# A nanobody against a TetR-type protein from Myxococcia

Target, an HTH TetR-type domain-containing protein: MSEPLRPPPRNRARRRSHAERTAQTRARIKQAVIESITEVGFHRTTAAEITRRSGASWGAAQHHFGDKNGILLAVLVDSFNRFVAELEGAPEEGASLEERVVTFVDRAWAHLGSSHYRCTFEILLNVSAPDWGAEEEPLRNEVLRVWDGIWKRFFGEASLSSRRRVAIQYYTISVLSGLAAMKKFQGSAPERRRIELGFLKETLLRELGQGGDEGVR

Starting nanobody: QVQLVESGGGVVQPGRSLRLSCAASGSGFFLISAGWYRQAPGKQRELVASINIYENTINYADSVKGRFTISRDNSKNTMYLQMNSLKPEDTAVYYCYAKYLASFGGPLLAIVDYWGQGTQVTVSS

Computed backbone of the complex, before any changes:
């Protein structure tokens, strides 16, 4: 099982220590990158923009992250960890399917609809694609396995074939990601998301409630 | 599949050196951290050395500081452990380990990790 990357535990004798100052500085630099990408976009997020927004020197950023790509990696890792944390603590045993669907969608949207996630998406669109080449099929299966584990915490009682489960998982993420991306282009219609999220919830409730005995073609 | 393949183990006399290599097959990953663990008979697996890209740090177990050096060559997707001044207590199976950030279809992210099969290092007279 994958585990989120975690900072070292604090030492009691060093409560306000070098480790705390390091974590604070790292957080300021990461936040500056997120704000910059959100406000001026990926291509305009330069070393100078990061320095100005964070109040940290570029030397400090290099010390903590190596280079700009190191900061981007840290933002991406944090984004995954935030998403997993949002979905931690599946609904109480005995929750209805409808309650589990509403909880899952609302928690997923709390992250995927955020500026933090939009920054993540923009980073992924702009990072070189050669690293996604011919060997990505085995990687895709590992990513799907991790996501299926999250999904099962909410919907393990639903009887769906593996093929159909993968399809609805991908559908769900595609809808949420598309809604998140459209915020950038639409500008003035945030309330429309509630209706679309409602459609997603209805679709999930219907599909998960149908259940299958065997695989689905 | 990503596969980690260790090499460079063997039998050596105390005070000598070995260099372990860990080659990763494949691409399409963002490396988060990597390192070497070892396990002696009857003991728990312990961290020897690591490179943590997320934290931008390199760490060594106290027992190997000053004697072992971890490094990597990104152009060959290979990590190394240079082991100098070897002692009998360094006898163990050495495993390489790597943690990656992976993405499927754009927005789907996962953190995945891999272990090598291990390579035996024996330090004896």
């Amino acid at each position: 099982m994958s585990e989120p990357l975690r900072p070292p535990p604090r030492n009691r004798a060093r409560r306000r220590s070098h480790a705390e100052r390091t974590a604070q500085t790292r957080a300021r630099i990461k936040q500056a990158v997120i704000e910059s990408i959100t406000e001026v976009g990926f291509h305009r997020t330069t070393a100078a923009e990061i320095t100005r927004r964070s109040g940290a020197s570029w030397g400090a950023a290099q010390h903590h992250f190596g280079d700009k790509n190191g900061i981007l990696l840290a933002v991406l890792v944090d984004s995954f960890n935030r998403f997993v944390a949002e979905l931690e603590g599946a609904p109480e045993e005995g929750a209805s399917l409808e309650e589990r669907v509403v909880t899952f969608v609302d928690r997923a949207w709390a992250h995927l609809g955020s500026s933090h996630y939009r920054c993540t998406f923009e980073i992924l669109l702009n990072v070189s694609a050669p690293d996604w080449g011919a060997e990505e099929e085995p990687l895709r299966n590992e990513v799907l396995r991790v996501w299926d584990g999250i999904w099962k915490r909410f919907f393990g009682e639903a009887s769906l074939s593996s093929r159909r489960r993968v399809a609805i998982q991908y559908y769900t993420i595609s809808v949420l990601s598309g809604l998140a991306a459209m915020k950038k282009f639409q500008g003035s219609a945030p309330e429309r998301r509630r209706i679309e999220l409602g459609f997603l919830k209805e679709t999930l409730l219907r599909e998960l409630g149908q259940g299958g005995d065997e695989g689905v073609r | 599949q990503v596969q980690l393949v260790e090499s460079g183990g063997g039998v050596v006399q105390p005070g000598r050196s070995l260099r372990l290599s860990c080659a990763a097959s494949g691409s399409g990953f963002f490396l988060i951290s990597a390192g070497w663990y070892r396990q002696a008979p009857g003991k728990q697996r312990e961290l020897v050395a690591s490179i943590n890209i997320y934290e931008n740090t390199i760490n060594y177990a106290d027992s190997v500081k000053g004697r072992f050096t971890i490094s990597r060559d990104n152009s060959k997707n290979t990590m190394y452990l240079q082991m100098n001044s070897l002692k009998p207590e360094d006898t163990a199976v050495y495993y390489c380990y790597a943690k990656y950030l992976a993405s499927f279809g754009g927005p789907l992210l996962a953190i995945v990790d891999y272990w090598g099969q291990g390579t035996q290092v024996t330090v004896s007279s």

The site was largely helical. The nanobody's CDR3 lay against hydrophobic target residues including Phe80, Val143, Trp147 and Ile173. CDR2 met a more polar patch around target Arg26, His63 and Asp78, while CDR1 touched target Leu73, Val77 and Val127. Numbering runs sequentially along each chain and follows no antibody scheme.

All structures and binding changes were computed by a model, and none was measured. Each variant was made from, and compared with, the best design so far, called the parent.

## CDR3 and the hydrophobic surface

The first variant combined S103R and I111A. Binder Ser103 had rested against target Trp132, and Ile111 against target Phe80. Predicted affinity was much lower. The variant could not be placed reliably, and neither mutation could be singled out.

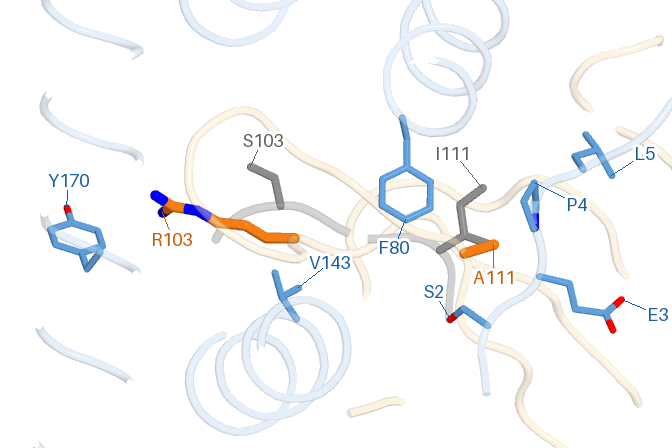
S103R and I111A on the parent's pose, with old side chains gray, new ones orange and target residues, including Phe80, Val143 and Tyr170, blue. Each close-up shows one of several predicted models, with close polar atoms joined by dashes; a bond that most other predictions lack is treated as absent in the text.

I111Y offered target Phe80 an aromatic neighbor in place of isoleucine. It scored below the parent, with no dependable pose. Aromatic rings often pack well together, but tyrosine may have been too bulky here.

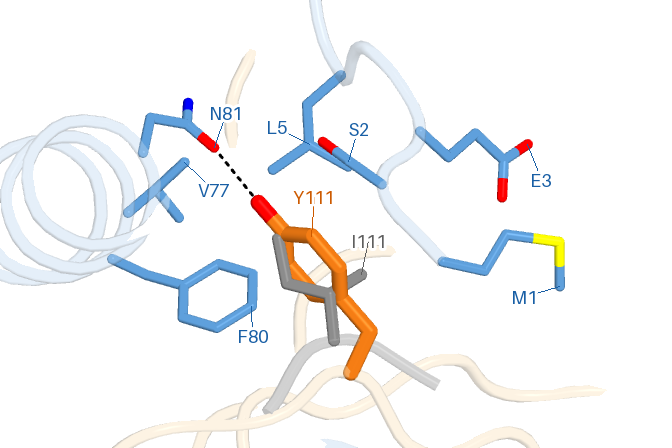
I111Y beside target Val77, Phe80 and Asn81.

A110G removed a methyl group that touched target Val143 and Val146. The mutation was predicted to be strongly deleterious, and the binding mode became uncertain. Glycine may have both given up a snug contact and loosened the loop.

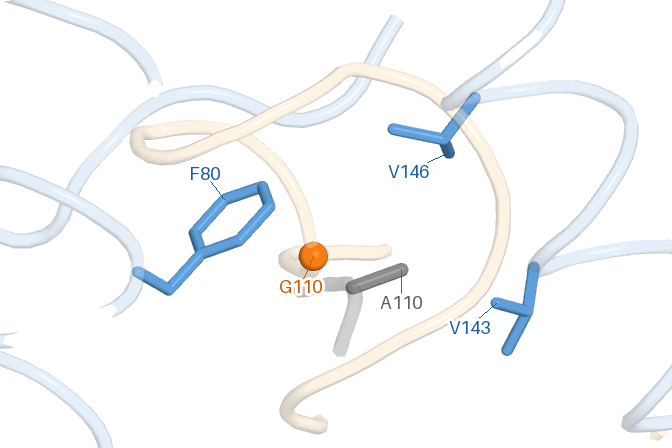
A110G on the parent's pose, near target Phe80, Val143 and Val146.

V112G took away a side chain that only grazed target Glu142 and Val146. Predicted affinity fell sharply, and no clear pose emerged. Such faint contacts hardly explained the loss; the branched valine perhaps helped shape CDR3.

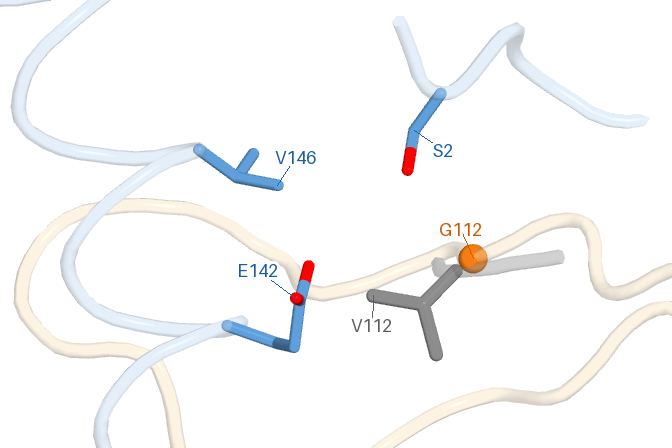
V112G on the parent's pose, near target Glu142 and Val146.

S103G removed the small polar side chain next to target Trp132. This variant scored far below the parent. Its placement was unresolved, so either the missing contact or added backbone freedom could have been responsible.

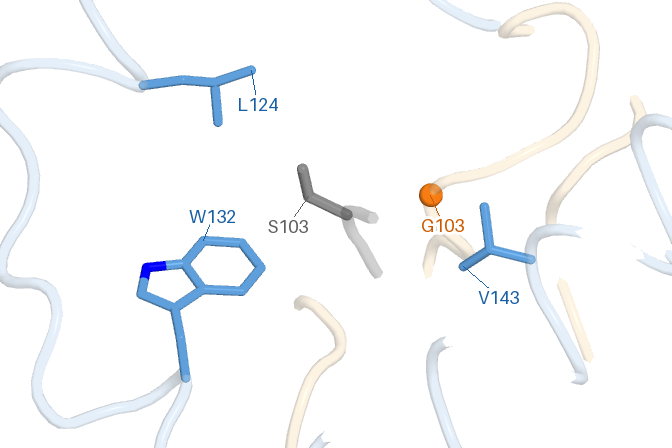
S103G on the parent's pose, near target Leu124, Trp132 and Val143.

I111E put a carboxylate where isoleucine had met target Phe80. Predicted affinity was far lower, with no trustworthy geometry. In this parent, the cost of stripping water from a charge beside a nonpolar ring may have gone uncompensated.

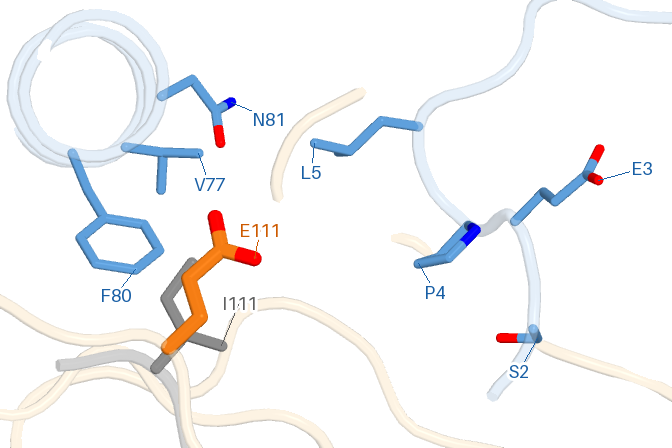
I111E beside target Val77, Phe80 and Asn81.

## CDR2 and the polar patch

I53N replaced an isoleucine lying against target Leu73 with a polar amide. It was predicted to be strongly beneficial and became the parent. Asn53 only brushed that leucine. Binder Phe29 left target Leu139 for Asn69, Leu76 and Val127, while binder Phe30 lost target Val127 and binder Leu108 lost target Val143. The local contact did not explain the gain, which may have come from letting CDR1 settle differently.

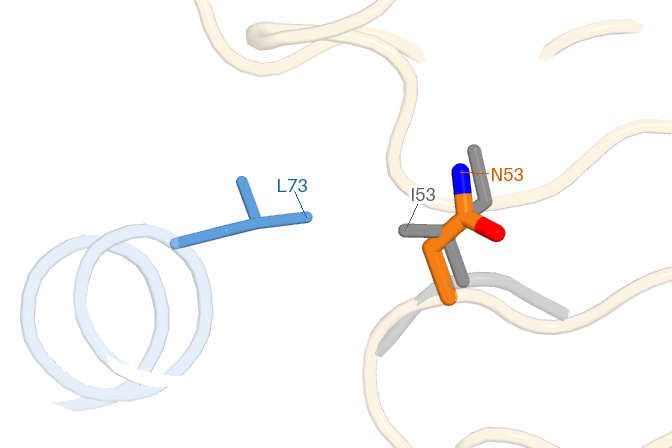
I53N beside target Leu73.

N56P changed an asparagine that hydrogen-bonded to the backbone of target Gln62 and His63 and lay against His64 and Phe65. The variant scored far below its parent. Proline kept only the His64 contact, and binder Tyr54 lost a hydrogen bond to target Lys30. Lacking a hydrogen-bond donor, proline probably could not anchor the loop as the amide had.

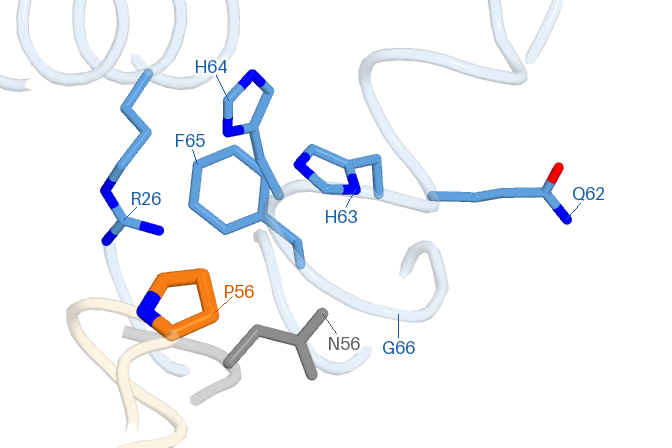
N56P beside target Gln62, His63, His64 and Phe65.

## Along CDR3 and across to CDR2

V112E altered a valine that now rested on target Glu142. Predicted affinity dropped steeply, and the pose was indeterminate. Repulsion between glutamates was plausible, although the earlier glycine result suggested that losing valine was itself costly.

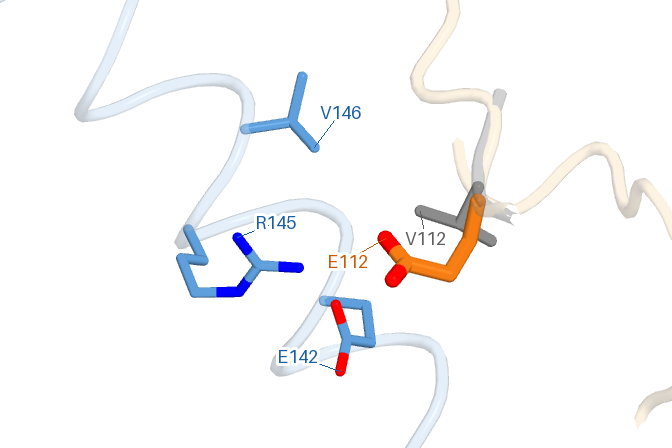
V112E on the parent's pose, near target Glu142, Arg145 and Val146.

P107V and I111E came together, at positions touching target Ile173 and Phe80, respectively. The pair was predicted to be roughly neutral and was not kept. Both contacts persisted, while binder Phe29 returned to target Leu139 and binder Phe30 picked up target Leu73. Glu111 was therefore tolerable in some settings, perhaps offset by Val107 or the inherited Asn53.

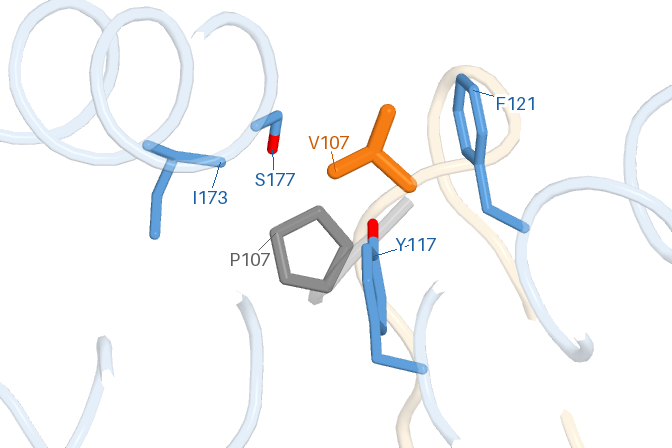
P107V near target Tyr117, Phe121, Ile173 and Ser177, with the parent laid onto the variant's pose.

G105I added a branched side chain at a position with no consistent target contact. It scored far below the parent and could not be positioned with confidence. The loop may have needed glycine's small size or its unusual backbone angles.

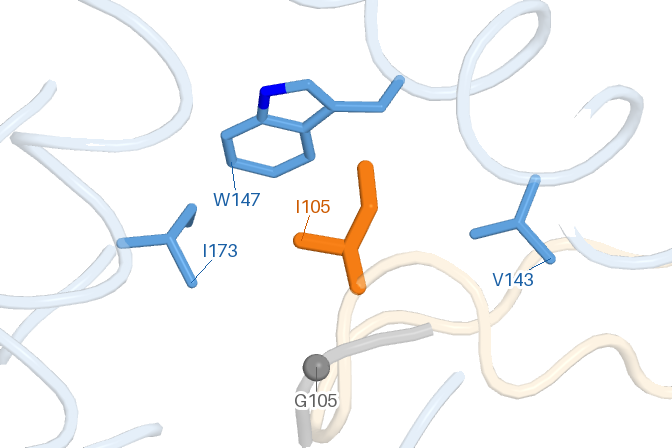
G105I on the parent's pose, near target Val143, Trp147 and Ile173.

N56P was next paired with I111S, changing both the amide bonded to target Gln62 and His63 and the isoleucine on target Phe80. Predicted affinity was much lower, with no settled pose. Proline alone had already been damaging, so serine's share remained unknown.

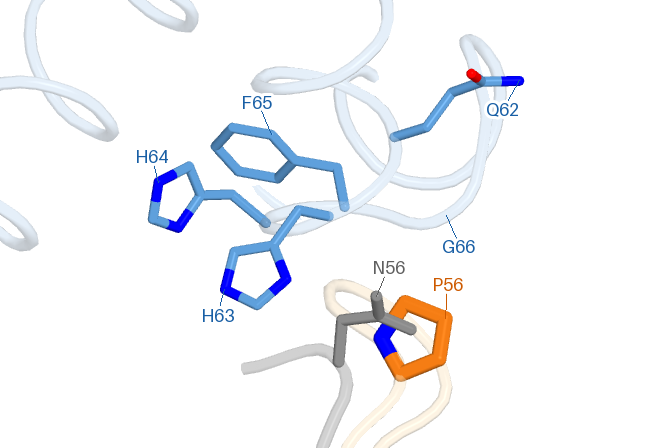
N56P on the parent's pose, near target Gln62 through Gly66.

Y54W and L109S altered two loops at once. Binder Tyr54 had hydrogen-bonded to target Lys30 and Asp78, and through its backbone to Arg26, while covering Ala74 and Val77. Binder Leu109 had touched target Phe80 and Leu124. The combination was predicted to be highly deleterious. No reliable contacts could be read; losing tyrosine's hydroxyl, leucine's nonpolar bulk or both could have accounted for it.

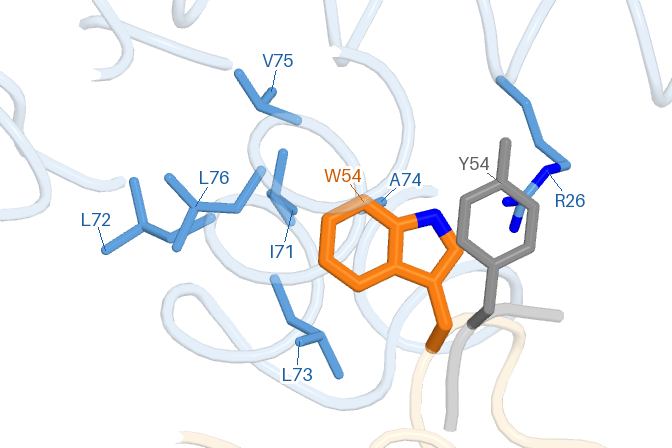
Y54W on the parent's pose, near target Arg26, Leu73 and Ala74.

A102G and P107V changed an alanine on target Leu139 and the proline on target Ile173. Predicted affinity was higher, and both mutations joined I53N in the parent. Gly102 only skimmed target Leu139 and Val143, but Val107 reached target Tyr117, Phe121, Ile173 and Ser177. Binder Tyr100 gained target Leu139, and new hydrogen bonds linked the binder's Gly105 backbone to target Glu137 and binder Tyr114 to target Glu142. A more pliable loop may have seated valine better in this mostly nonpolar pocket, though neither mutation was tested alone.

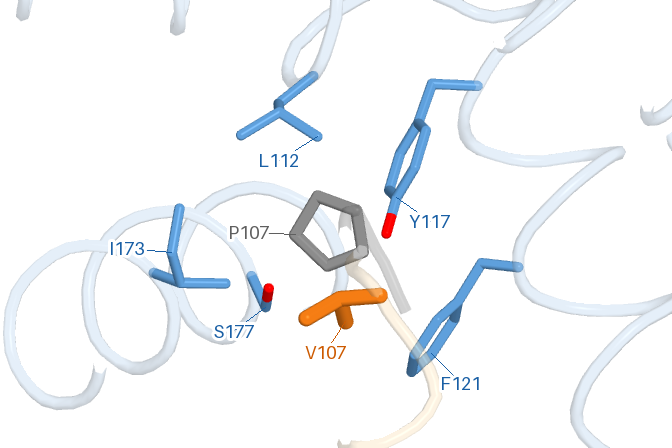
P107V among target Tyr117, Phe121, Ile173 and Ser177.

N56P with S103G replaced two hydrogen-bonding residues: Asn56, bound to the backbone of target Gln62 and His63, and Ser103, now bound to target Glu137. The variant scored far below the parent. Its pose was uncertain, but the result agreed with each mutation's earlier effect alone.

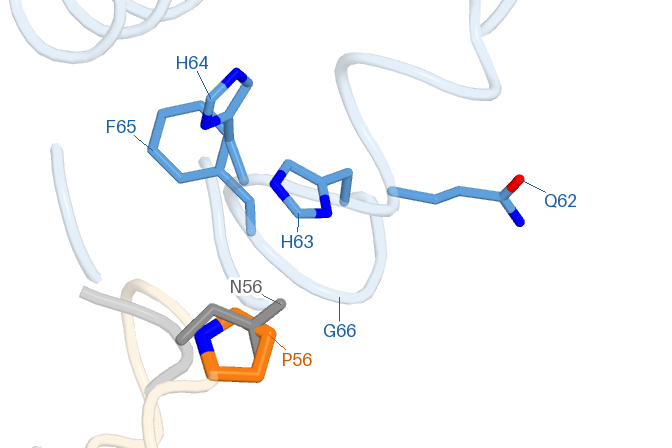
N56P overlaid on the parent's pose, beside target Gln62, His63 and His64.

## The phenylalanines of CDR1 and CDR3

F30W enlarged a ring that touched target Leu124. Predicted affinity was essentially unchanged, and the parent was retained. Trp30 met target Leu73, Leu76 and Val127, while binder Phe29 traded target Asn69, Leu72 and Leu76 for Pro138 and Leu139. One hydrophobic arrangement apparently substituted for another.

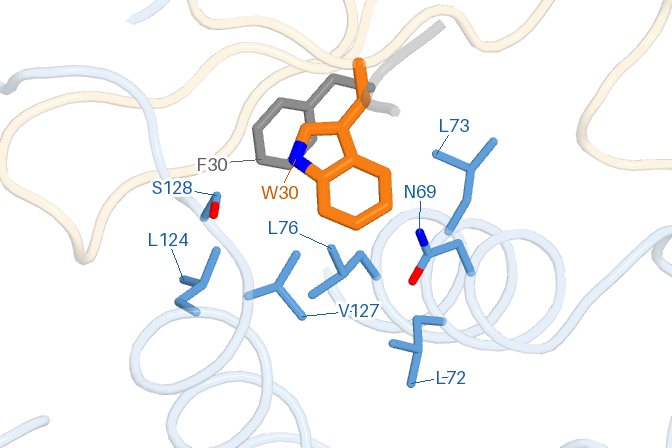
F30W among target Leu73, Leu76, Leu124 and Val127.

F104P replaced a ring lying against target Arg140, Val143, Leu144 and Tyr170. It was predicted to be strongly deleterious. Proline retained only the first two partners, and binder Phe29 lost target Asn69, Leu72 and Leu76. New contacts elsewhere, including binder Val112 with target Val143, did not compensate. Proline was probably too short for the pocket and may have bent the loop.

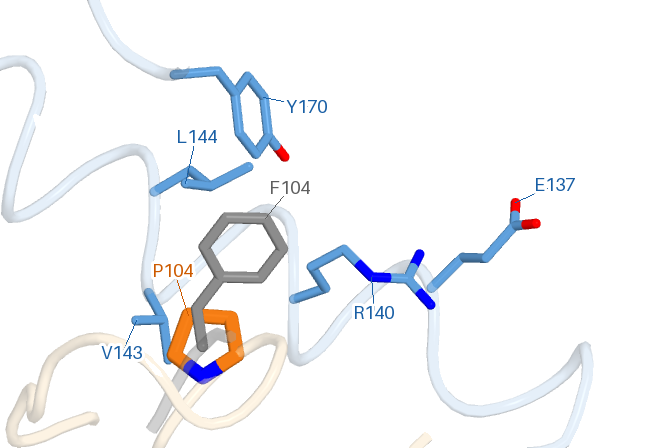
F104P beside target Arg140, Val143, Leu144 and Tyr170.

## The whole interface

The best design carried I53N, A102G and P107V, and its predicted affinity was far higher than the starting nanobody's.

Final nanobody: QVQLVESGGGVVQPGRSLRLSCAASGSGFFLISAGWYRQAPGKQRELVASINNYENTINYADSVKGRFTISRDNSKNTMYLQMNSLKPEDTAVYYCYAKYLGSFGGVLLAIVDYWGQGTQVTVSS

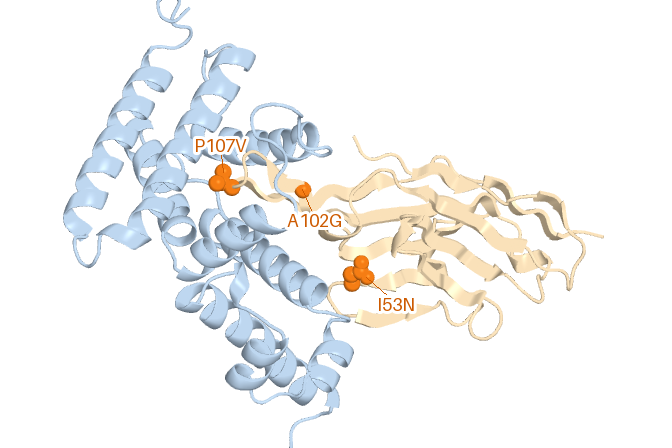
The final complex, with the target pale blue, the binder pale orange and side chains that differ from the start as orange spheres.

The predictions favored a CDR3 that matched the target's hydrophobic helices, with an aromatic ring at binder position 104, alanine at 110, isoleucine at 111 and valine at 112. Binder Leu108 and Leu109 added nonpolar packing, though neither was tested alone. Ser103 and Gly105 were worth keeping, and Gly102 with Val107 was favored as a pair.

In CDR2, the predictions preferred asparagine to isoleucine at 53 and to proline at 56, where the amide bonded to target backbone. Binder Tyr54 supplied further hydrogen bonds, and the untested Glu55 formed a salt bridge with target Arg26. CDR1 accepted either phenylalanine or tryptophan at 30.

The predictions argued against proline at binder positions 56 and 104, glycine at 103, 110 and 112, isoleucine at 105 and glutamate at 112. Replacing Ile111 never produced a predicted gain, and glutamate there was tolerated only alongside Asn53 and Val107.